The target was a bacterial protein containing the N-terminal domain of a PadR transcription regulator. Its binding site spanned a helical surface and a neighbouring pair of strands joined by a loop.

Target sequence: MNIEDWKSQLKRGTLEFCILLLIQSEPSYGYGIISKLEQYPIVAAKENTIYPLLRRLLKEGYIDANWREGTEGLPPRKYYSLTEKGLEYISAMSKEWTNLVCSIEALKGGASWTKD

Starting minibinder, 94 residues: DEEEDAEEEKDDPELEPEEREIMRRARKIIRALTRLYARELVREAREENGGGEPTPEQRARIEEKVRAYRQYLLTLAYDALSVLSEIKERAARQ

In silico complex, binder last:
């Protein structure tokens, strides 16, 4: 196990949450999600990762999709938005994320090894 | 013309092995269609310019259209996988 494997595991465990947070902030299409995630290297992902995740989130009912006509000769785009189930899921994930962060910070600080 | 097969094959828990293979083939087709579309757009821009090269503004617009077309085709391919999965589930329930 090396640091790159660990980073990959972190990404796999958090990417779904990041995608849902993006969709919560505004209705989003697949390439738009990819572009925005590039600002956050840890969770940046490409089409072959993002689209299958969106497909699953649709199937499980966390998001909805609507085709919108393109402008000025552009093809239609599929926009995603949260369902009520998706909003509840984000709320639950946010709570557990806070619990995780608090636990890790406690373990880092609770050891008090820095006095040596 | 670059190949993008460097990050393929990984265990993607979202796709079954058969689905990964289908998408690998679909991406090749999408790449070919996207290249043909781009060539047509460049040809049209040159005709507008009396044979001259596309302007920077035309190039930016062409890139936008090509990207959007590719994303549209890719979205359709994943939608088709969802349809295929439903067909297989219905056949299994008989």
């Amino acid at each position: 196990m090396n640091i790159e494997d660990w980073k990959s595991q972190l990404k796999r465990g958090t990417l779904e949450f990041c995608i849902l947070l993006l969709i919560q902030s505004e209705p989003s299409y697949g390439y738009g999600i990819i572009s925005k995630l590039e600002q956050y290297p840890i969770v940046a992902a490409k089409e072959n990762t993002i689209y299958p995740l969106l497909r699953r989130l649709l199937k499980e009912g966390y998001i909805d999709a609507n085709w919108r006509e393109g402008t000025e000769g552009l093809p239609p785009r599929k926009y995603y938005s949260l369902t009520e189930k998706g909003l509840e899921y984000i709320s639950a994930m946010s709570k557990e994320w806070t619990n995780l962060v608090c636990s890790i910070e406690a373990l880092k600080g609770g050891a008090s090894w820095t006095k040596d | 013309d670059e190949e993008e097969d460097a990050e393929e094959e990984k265990d993607d828990p979202e796709l079954e092995p058969e689905e990964r293979e289908i998408m690998r083939r679909a991406r090749k087709i999408i790449r070919a269609l996207t290249r043909l579309y781009a060539r047509e757009l460049v040809r049209e821009a040159r005709e507008e310019n009396g044979g001259g090269e596309p302007t920077p503004e035309q190039r930016a617009r062409i890139e936008e259209k090509v990207r959007a077309y590719r994303q549209y085709l890719l979205t359709l391919a994943y939608d088709a996988l969802s349809v295929l999965s439903e067909i297989k589930e219905r056949a299994a329930r008989q």

The binder's third helix lay across target Tyr31, Glu47, Tyr51 and Trp67, while an early binder loop approached target Pro52, Leu53 and Arg56. All structures and outcomes here were computed from models of the interface, and none was measured.

## Mutant 1

With A68E and L74K, the binder was predicted to bind far more weakly. Binder Ala68 had rested against target Pro75, and binder Leu74 against target Glu47 and Tyr51. The mutant could not be placed reliably, perhaps because charges had replaced nonpolar side chains beside those rings. The starting design remained the incumbent.

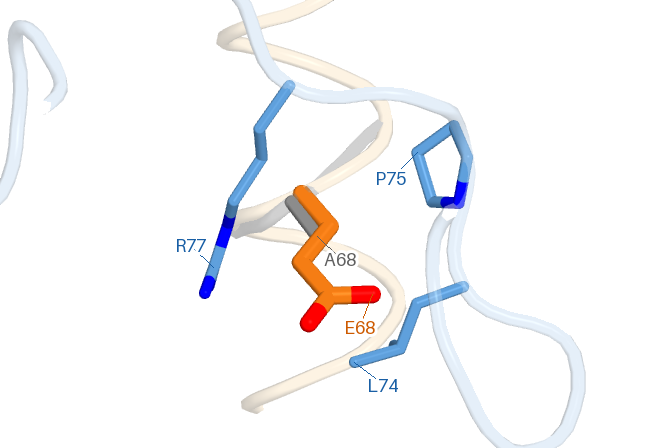
A68E overlaid on the earlier pose near target Leu74, Pro75 and Arg77, with the old side chain gray, the new one orange and target residues blue. Only one of the repeated predictions is pictured each time, with dashes for its possible hydrogen bonds; the text counts only contacts that most of the models share.

## Mutant 2

E64L and D79E were expected to reduce affinity greatly and were dropped. Binder Glu79 kept the salt bridge to target Lys78, but binder Leu64 only grazed target Leu74, where glutamate had packed, and binder Lys65 lost that partner too. A looser hold on the target's loop was a possible cause, though neither change was isolated.

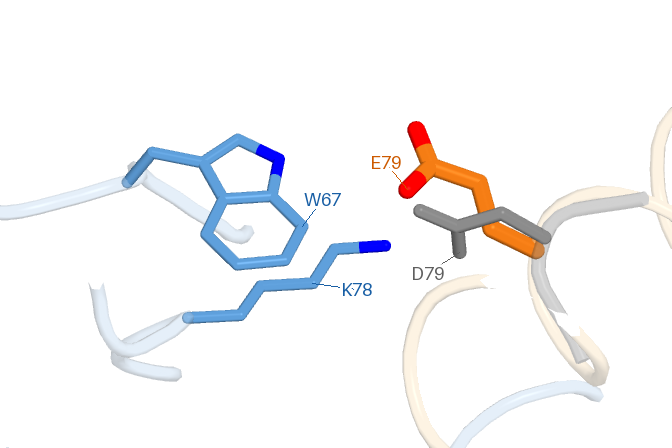
D79E beside target Trp67 and Lys78.

## Mutant 3

Y37W with Q71M left predicted binding about the same, and the incumbent stayed. Binder position 37 lost a marginal touch on target Gly73. Binder Met71 traded glutamine's hydrogen bonds to target Glu47 and Tyr51 for packing, while staying against target Tyr31. Binder Tyr69 gained target Pro75 and binder Arg70 lost its bridge to target Glu47, so gains and losses may have cancelled.

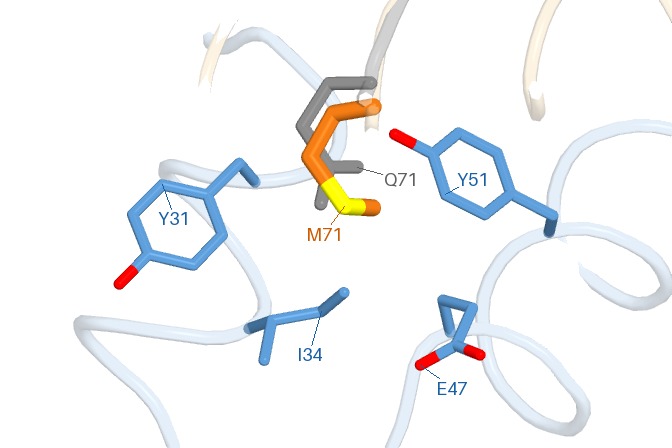
Q71M among target Tyr31, Ile34, Glu47 and Tyr51.

## Mutant 4

The modelled interface deteriorated sharply with R67K and E89R, which were discarded. Binder Arg67 had packed against and hydrogen-bonded to target Tyr31, and binder Glu89 had paired with target Lys59. No dependable pose emerged. Arginine facing that lysine could have turned attraction into repulsion, although the changes were not separated.

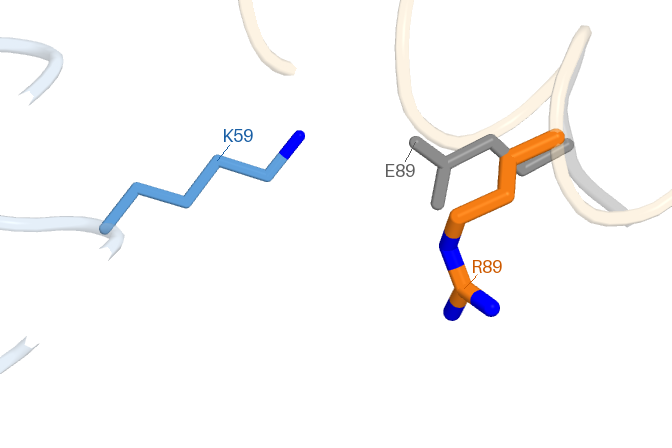
E89R overlaid on the earlier pose beside target Lys59.

## Mutant 5

E14L and Q71H were expected to enhance affinity, and this mutant became the incumbent. Binder Leu14 gave up glutamate's salt bridge to target Arg56 but still packed on target Pro52, Leu53 and Arg56, a largely nonpolar patch that plausibly suited leucine better. Binder His71 lost the hydrogen bond to target Glu47, kept the one to target Tyr51 and lay against target Tyr31. Binder Leu81 also met target Arg55. Neither change could be credited alone.

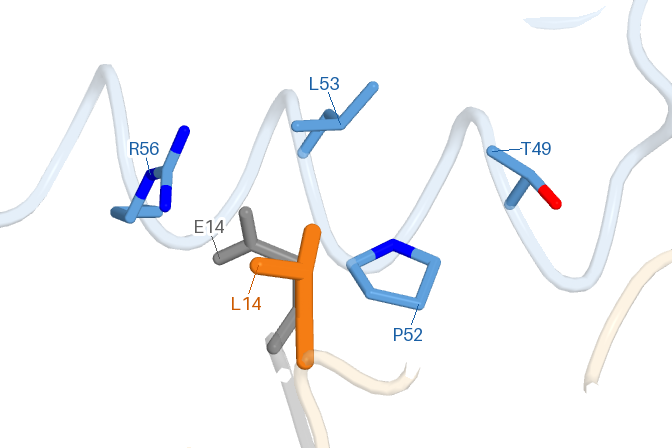
E14L near target Thr49, Pro52, Leu53 and Arg56.

## Mutant 6

D12E and K65L made little predicted difference and were not kept. Binder Asp12 had merely brushed target Thr49, whereas the longer glutamate packed on target Asn48. Binder Leu65 leaned on target Leu74 as lysine had, suggesting that a hydrocarbon stretch sufficed there. Binder Leu81 lost target Arg55.

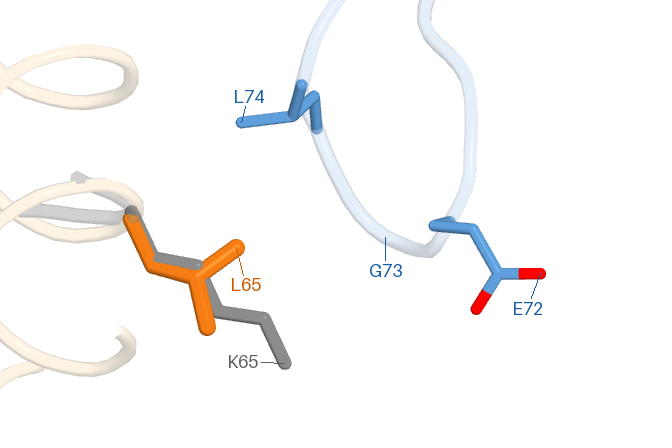
K65L beside target Glu72, Gly73 and Leu74.

## Mutant 7

With E8M and L14I, expected affinity hardly moved, so the incumbent stood. Binder Met8 packed on target Arg12 and Thr49, where glutamate had only skimmed target Lys11. Binder Ile14 held target Pro52 and Leu53 but lost Arg56, and binder His71 added packing on target Tyr51. Either branched hydrophobe appeared acceptable at position 14 in this setting.

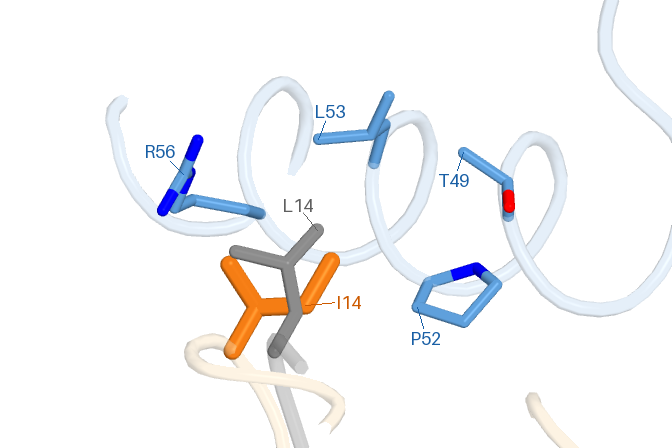
L14I near target Thr49, Pro52, Leu53 and Arg56.

## Mutant 8

E9D, D11E and D12E were predicted neither to help nor to hurt, and were set aside. Binder position 9 lost its faint touch on target Thr49, position 11 had no stable partner before or after, and binder Glu12 again reached target Asn48. That contact seemed to add little.

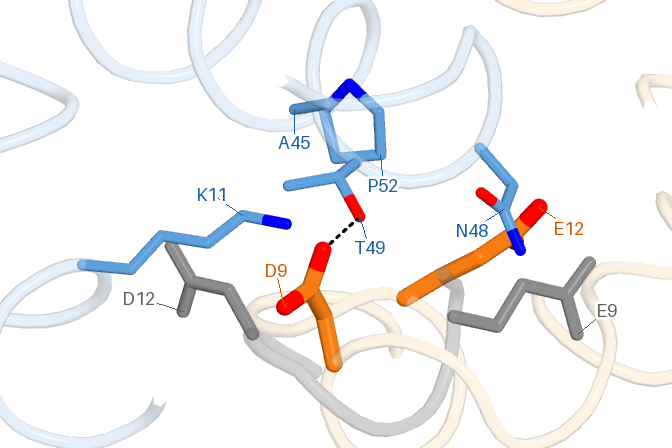
E9D and D12E near target Lys11, Asn48 and Thr49, with the old binder overlaid on the new pose.

## Mutant 9

The mutant carrying R61H, Y72V and Y78I was predicted to bind far worse and was rejected. Binder Arg61 had scarcely reached target Glu72, but binder Tyr72 had covered target Trp67, Pro75 and Pro76, and binder Tyr78 had covered target Tyr51 and Pro52. The new pose was too uncertain to read. Smaller, branched side chains probably could not replace broad rings against aromatic and proline surfaces.

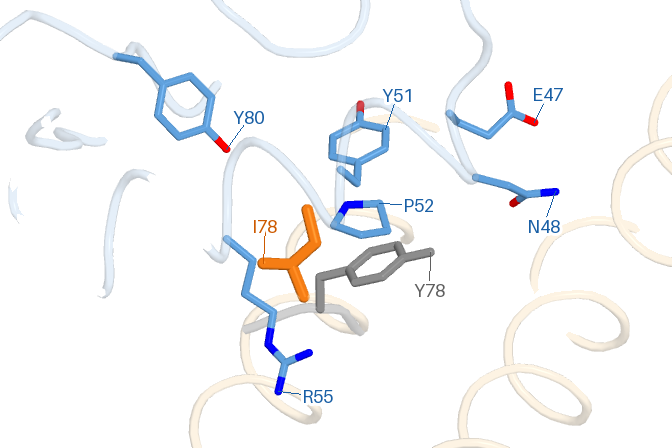
Y78I overlaid on the earlier pose near target Tyr51, Pro52 and Arg55.

## Mutant 10

L14D, H71N and S82E were expected to hurt badly, and the incumbent was retained. Binder Asp14 kept only target Pro52, and binder Asn71 stayed on target Tyr31 but lost the hydrogen bond to target Tyr51. Binder Glu82 exchanged serine's hydrogen bond to target Arg55 for packing and bridged to target Lys59, while binder Tyr78 gained a hydrogen bond to target Asn48. Binder Leu74 and Leu81 left target Tyr51 and Arg55, respectively. The new polar contacts apparently did not repay the losses.

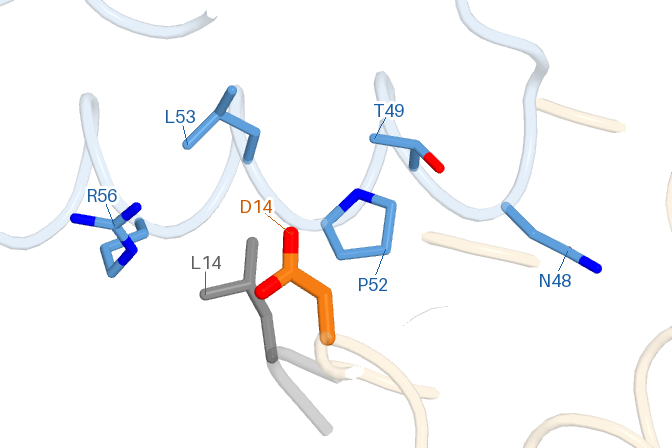
L14D near target Pro52, Leu53 and Arg56.

## Mutant 11

Under E64S, H71L and Y78E, the modelled interface deteriorated severely, and none was adopted. The original binder residues had met target Leu74, target Tyr31 and Tyr51, and target Tyr51 and Pro52, respectively. The mutant found no trustworthy pose. Leucine could not supply histidine's hydrogen bond, but methionine had been tolerated without it, so replacing the ring at 78 with a charge was another plausible cause.

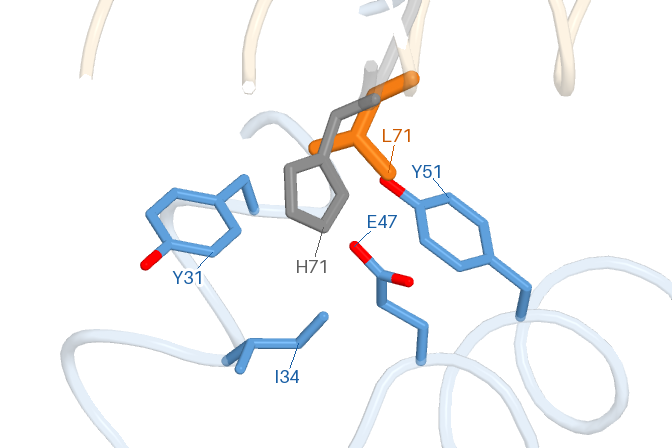
H71L among target Tyr31, Ile34, Glu47 and Tyr51.

## Mutant 12

Y69R, Y72I and E89M were predicted to weaken binding greatly and went no further. Binder Tyr69 had been only lightly against target Pro75, but the other changes removed the ring on target Trp67, Pro75 and Pro76 and the acid facing target Lys59. No reliable placement resulted. Positions 72 and 89 had each featured in an earlier large loss, so either could have been responsible.

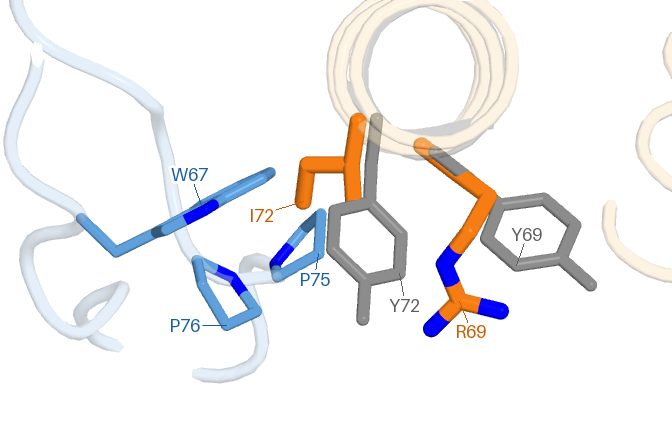
Y72I and Y69R overlaid on the earlier pose near target Trp67, Pro75 and Pro76.

## Mutant 13

With D11E, D12E and R67I, the binder was predicted to bind more tightly and became the new incumbent. Binder Glu11, where aspartate had been unengaged, packed on and formed a salt bridge with target Lys11 and hydrogen-bonded to target Thr49. Binder Glu12 reached target Asn48. Binder Ile67 packed on target Tyr31 as arginine had, but without a charge.

The same glutamates had brought no gain alongside E9D, when Glu11 found no partner. The benefit might therefore have come from Ile67, from Glu11 now engaging, or from both.

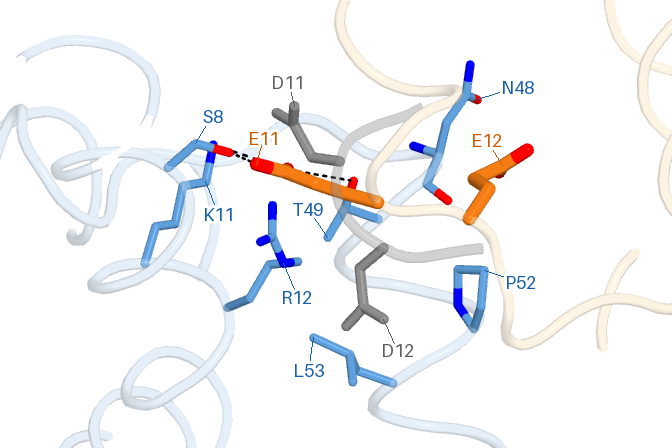
D11E and D12E near target Lys11, Asn48 and Thr49.

## Mutant 14

P13V and E53P left the modelled interface essentially as it was and were not carried forward. Both lay in binder loops without lasting target contact before or after, which probably explained the indifference.

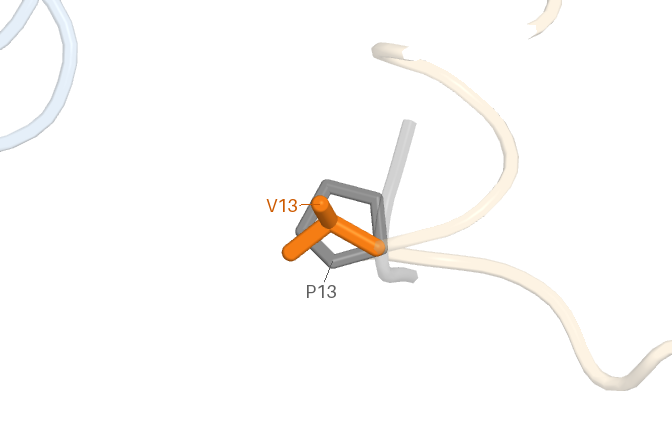
P13V, with no target residue close enough to be drawn.

## Mutant 15

Expected affinity was little altered by K65L and S82T, and the incumbent held. Binder Leu65 kept target Leu74 but lost lysine's contact with target Gly73, while binder Tyr69 gained target Pro75. Binder Thr82 preserved serine's hydroxyl and its hydrogen bond to target Arg55.

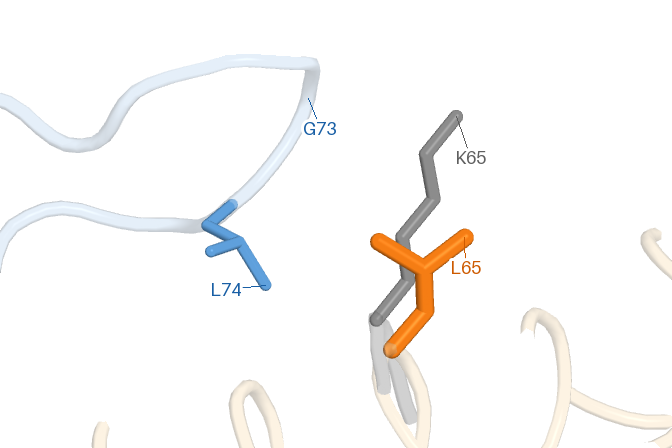
K65L beside target Gly73 and Leu74.

## Mutant 16

R70K with S82T was predicted to bind about as well as the incumbent and did not replace it. Binder Lys70 maintained arginine's salt bridge to target Glu47, and binder Thr82 again hydrogen-bonded to target Arg55. Conserving the charge and the hydroxyl seemed sufficient.

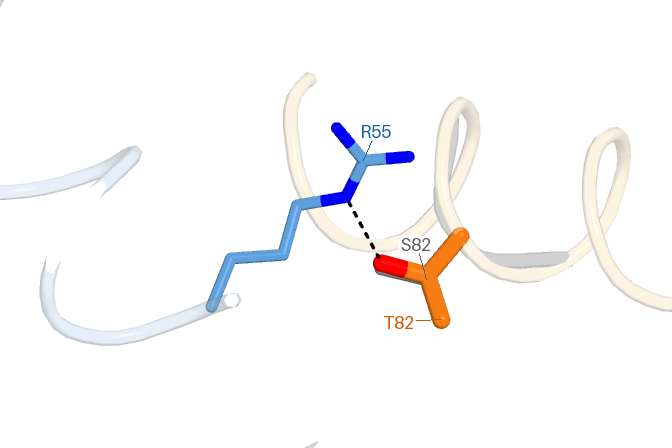
S82T beside target Arg55.

## Mutant 17

R61Y, Y72F and L74F were expected to reduce affinity and were dropped. Binder Tyr61 still hydrogen-bonded to the backbone of target Glu72, binder Phe72 still covered target Trp67, Pro75 and Pro76, and binder Phe74 still met target Glu47 and Tyr51. These unchanged contacts did not explain the decline.

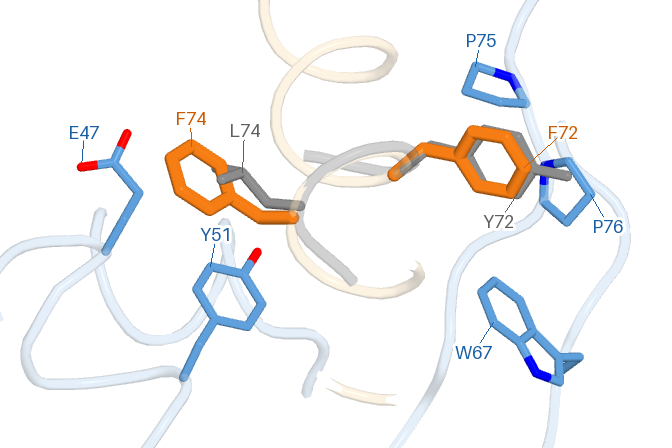
Y72F and L74F near target Glu47, Tyr51, Trp67, Pro75 and Pro76.

## Mutant 18

Combining P13V with S82T had no clear effect on predicted binding, so the incumbent remained. Binder position 13 stayed free of the target, and threonine at binder position 82 again took over serine's hydrogen bond to target Arg55.

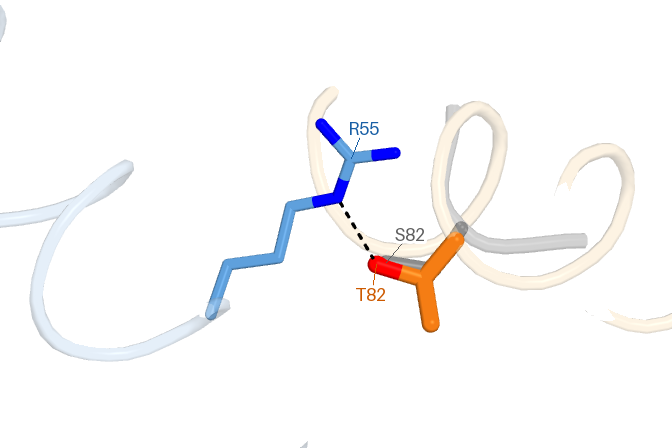
S82T next to target Arg55.

## Mutant 19

With E9D, P13V and E16T, the binder was predicted to bind neither better nor worse, and the changes were not kept. None of these binder positions held the target steadily before or after. Binder Leu15 slipped off target Pro52 at no evident cost.

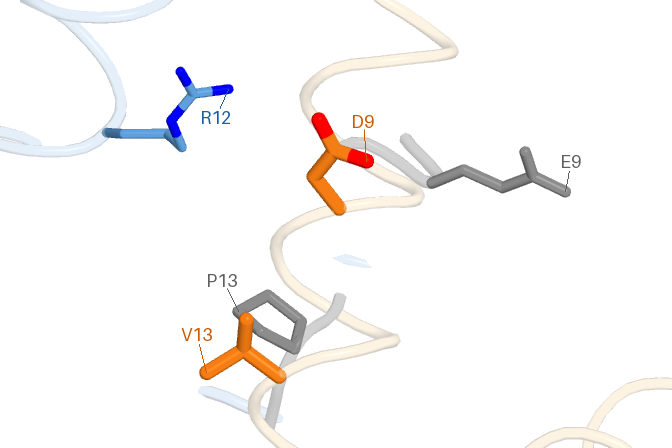
E9D and P13V near target Arg12, with the old binder overlaid on the new pose.

## The final design

Mutant 13 was the best overall. It carried D11E, D12E, E14L, R67I and Q71H and was predicted to bind far better than the starting design, with a confidently modelled interface.

Final sequence: DEEEDAEEEKEEPLLEPEEREIMRRARKIIRALTRLYARELVREAREENGGGEPTPEQRARIEEKVIAYRHYLLTLAYDALSVLSEIKERAARQ

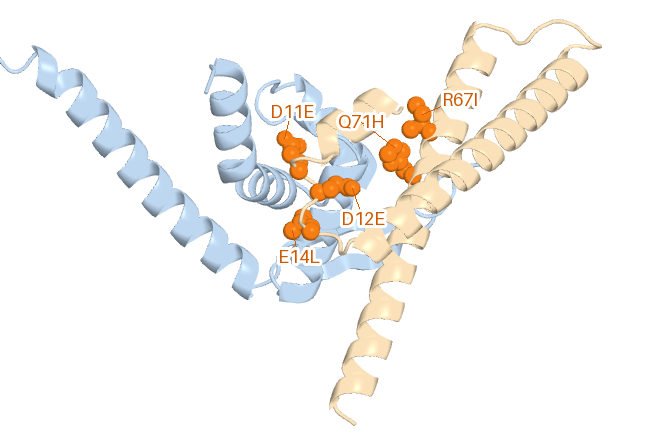
The whole final complex, with the target pale blue, the binder pale orange and side chains differing from the start shown as orange spheres.

## What the predictions favored

The predictions favored a helix presenting rings and nonpolar side chains to the target's aromatic residues and prolines. Binder Tyr72 covered target Trp67, Pro75 and Pro76, supported by binder Ala68, Thr75 and Leu76. Binder Leu74 and Tyr78 met target Tyr51, while binder Ile67 and His71 met target Tyr31, the histidine also hydrogen-bonding to target Tyr51. In the binder's early loop, leucine or isoleucine at 14 suited target Pro52 and Leu53.

Around this core, the favored design matched the target's charges. Acids at binder positions 11, 19, 79 and 89 faced target Lys11, Arg55, Lys78 and Lys59, respectively. Arginine or lysine at binder position 70 paired with target Glu47, and serine or threonine at 82 hydrogen-bonded to target Arg55. Binder position 65 accepted lysine or leucine, while changes at 9, 13, 16 and 53 offered no evident gain.

Because changes always came in groups, the warnings were inferences. The predictions disfavored mutants that removed the rings at binder positions 72 or 78, placed charges at 68 and 74, put a short acid at 14, removed the acid at 89, or replaced the glutamate at 64 that lay against target Leu74.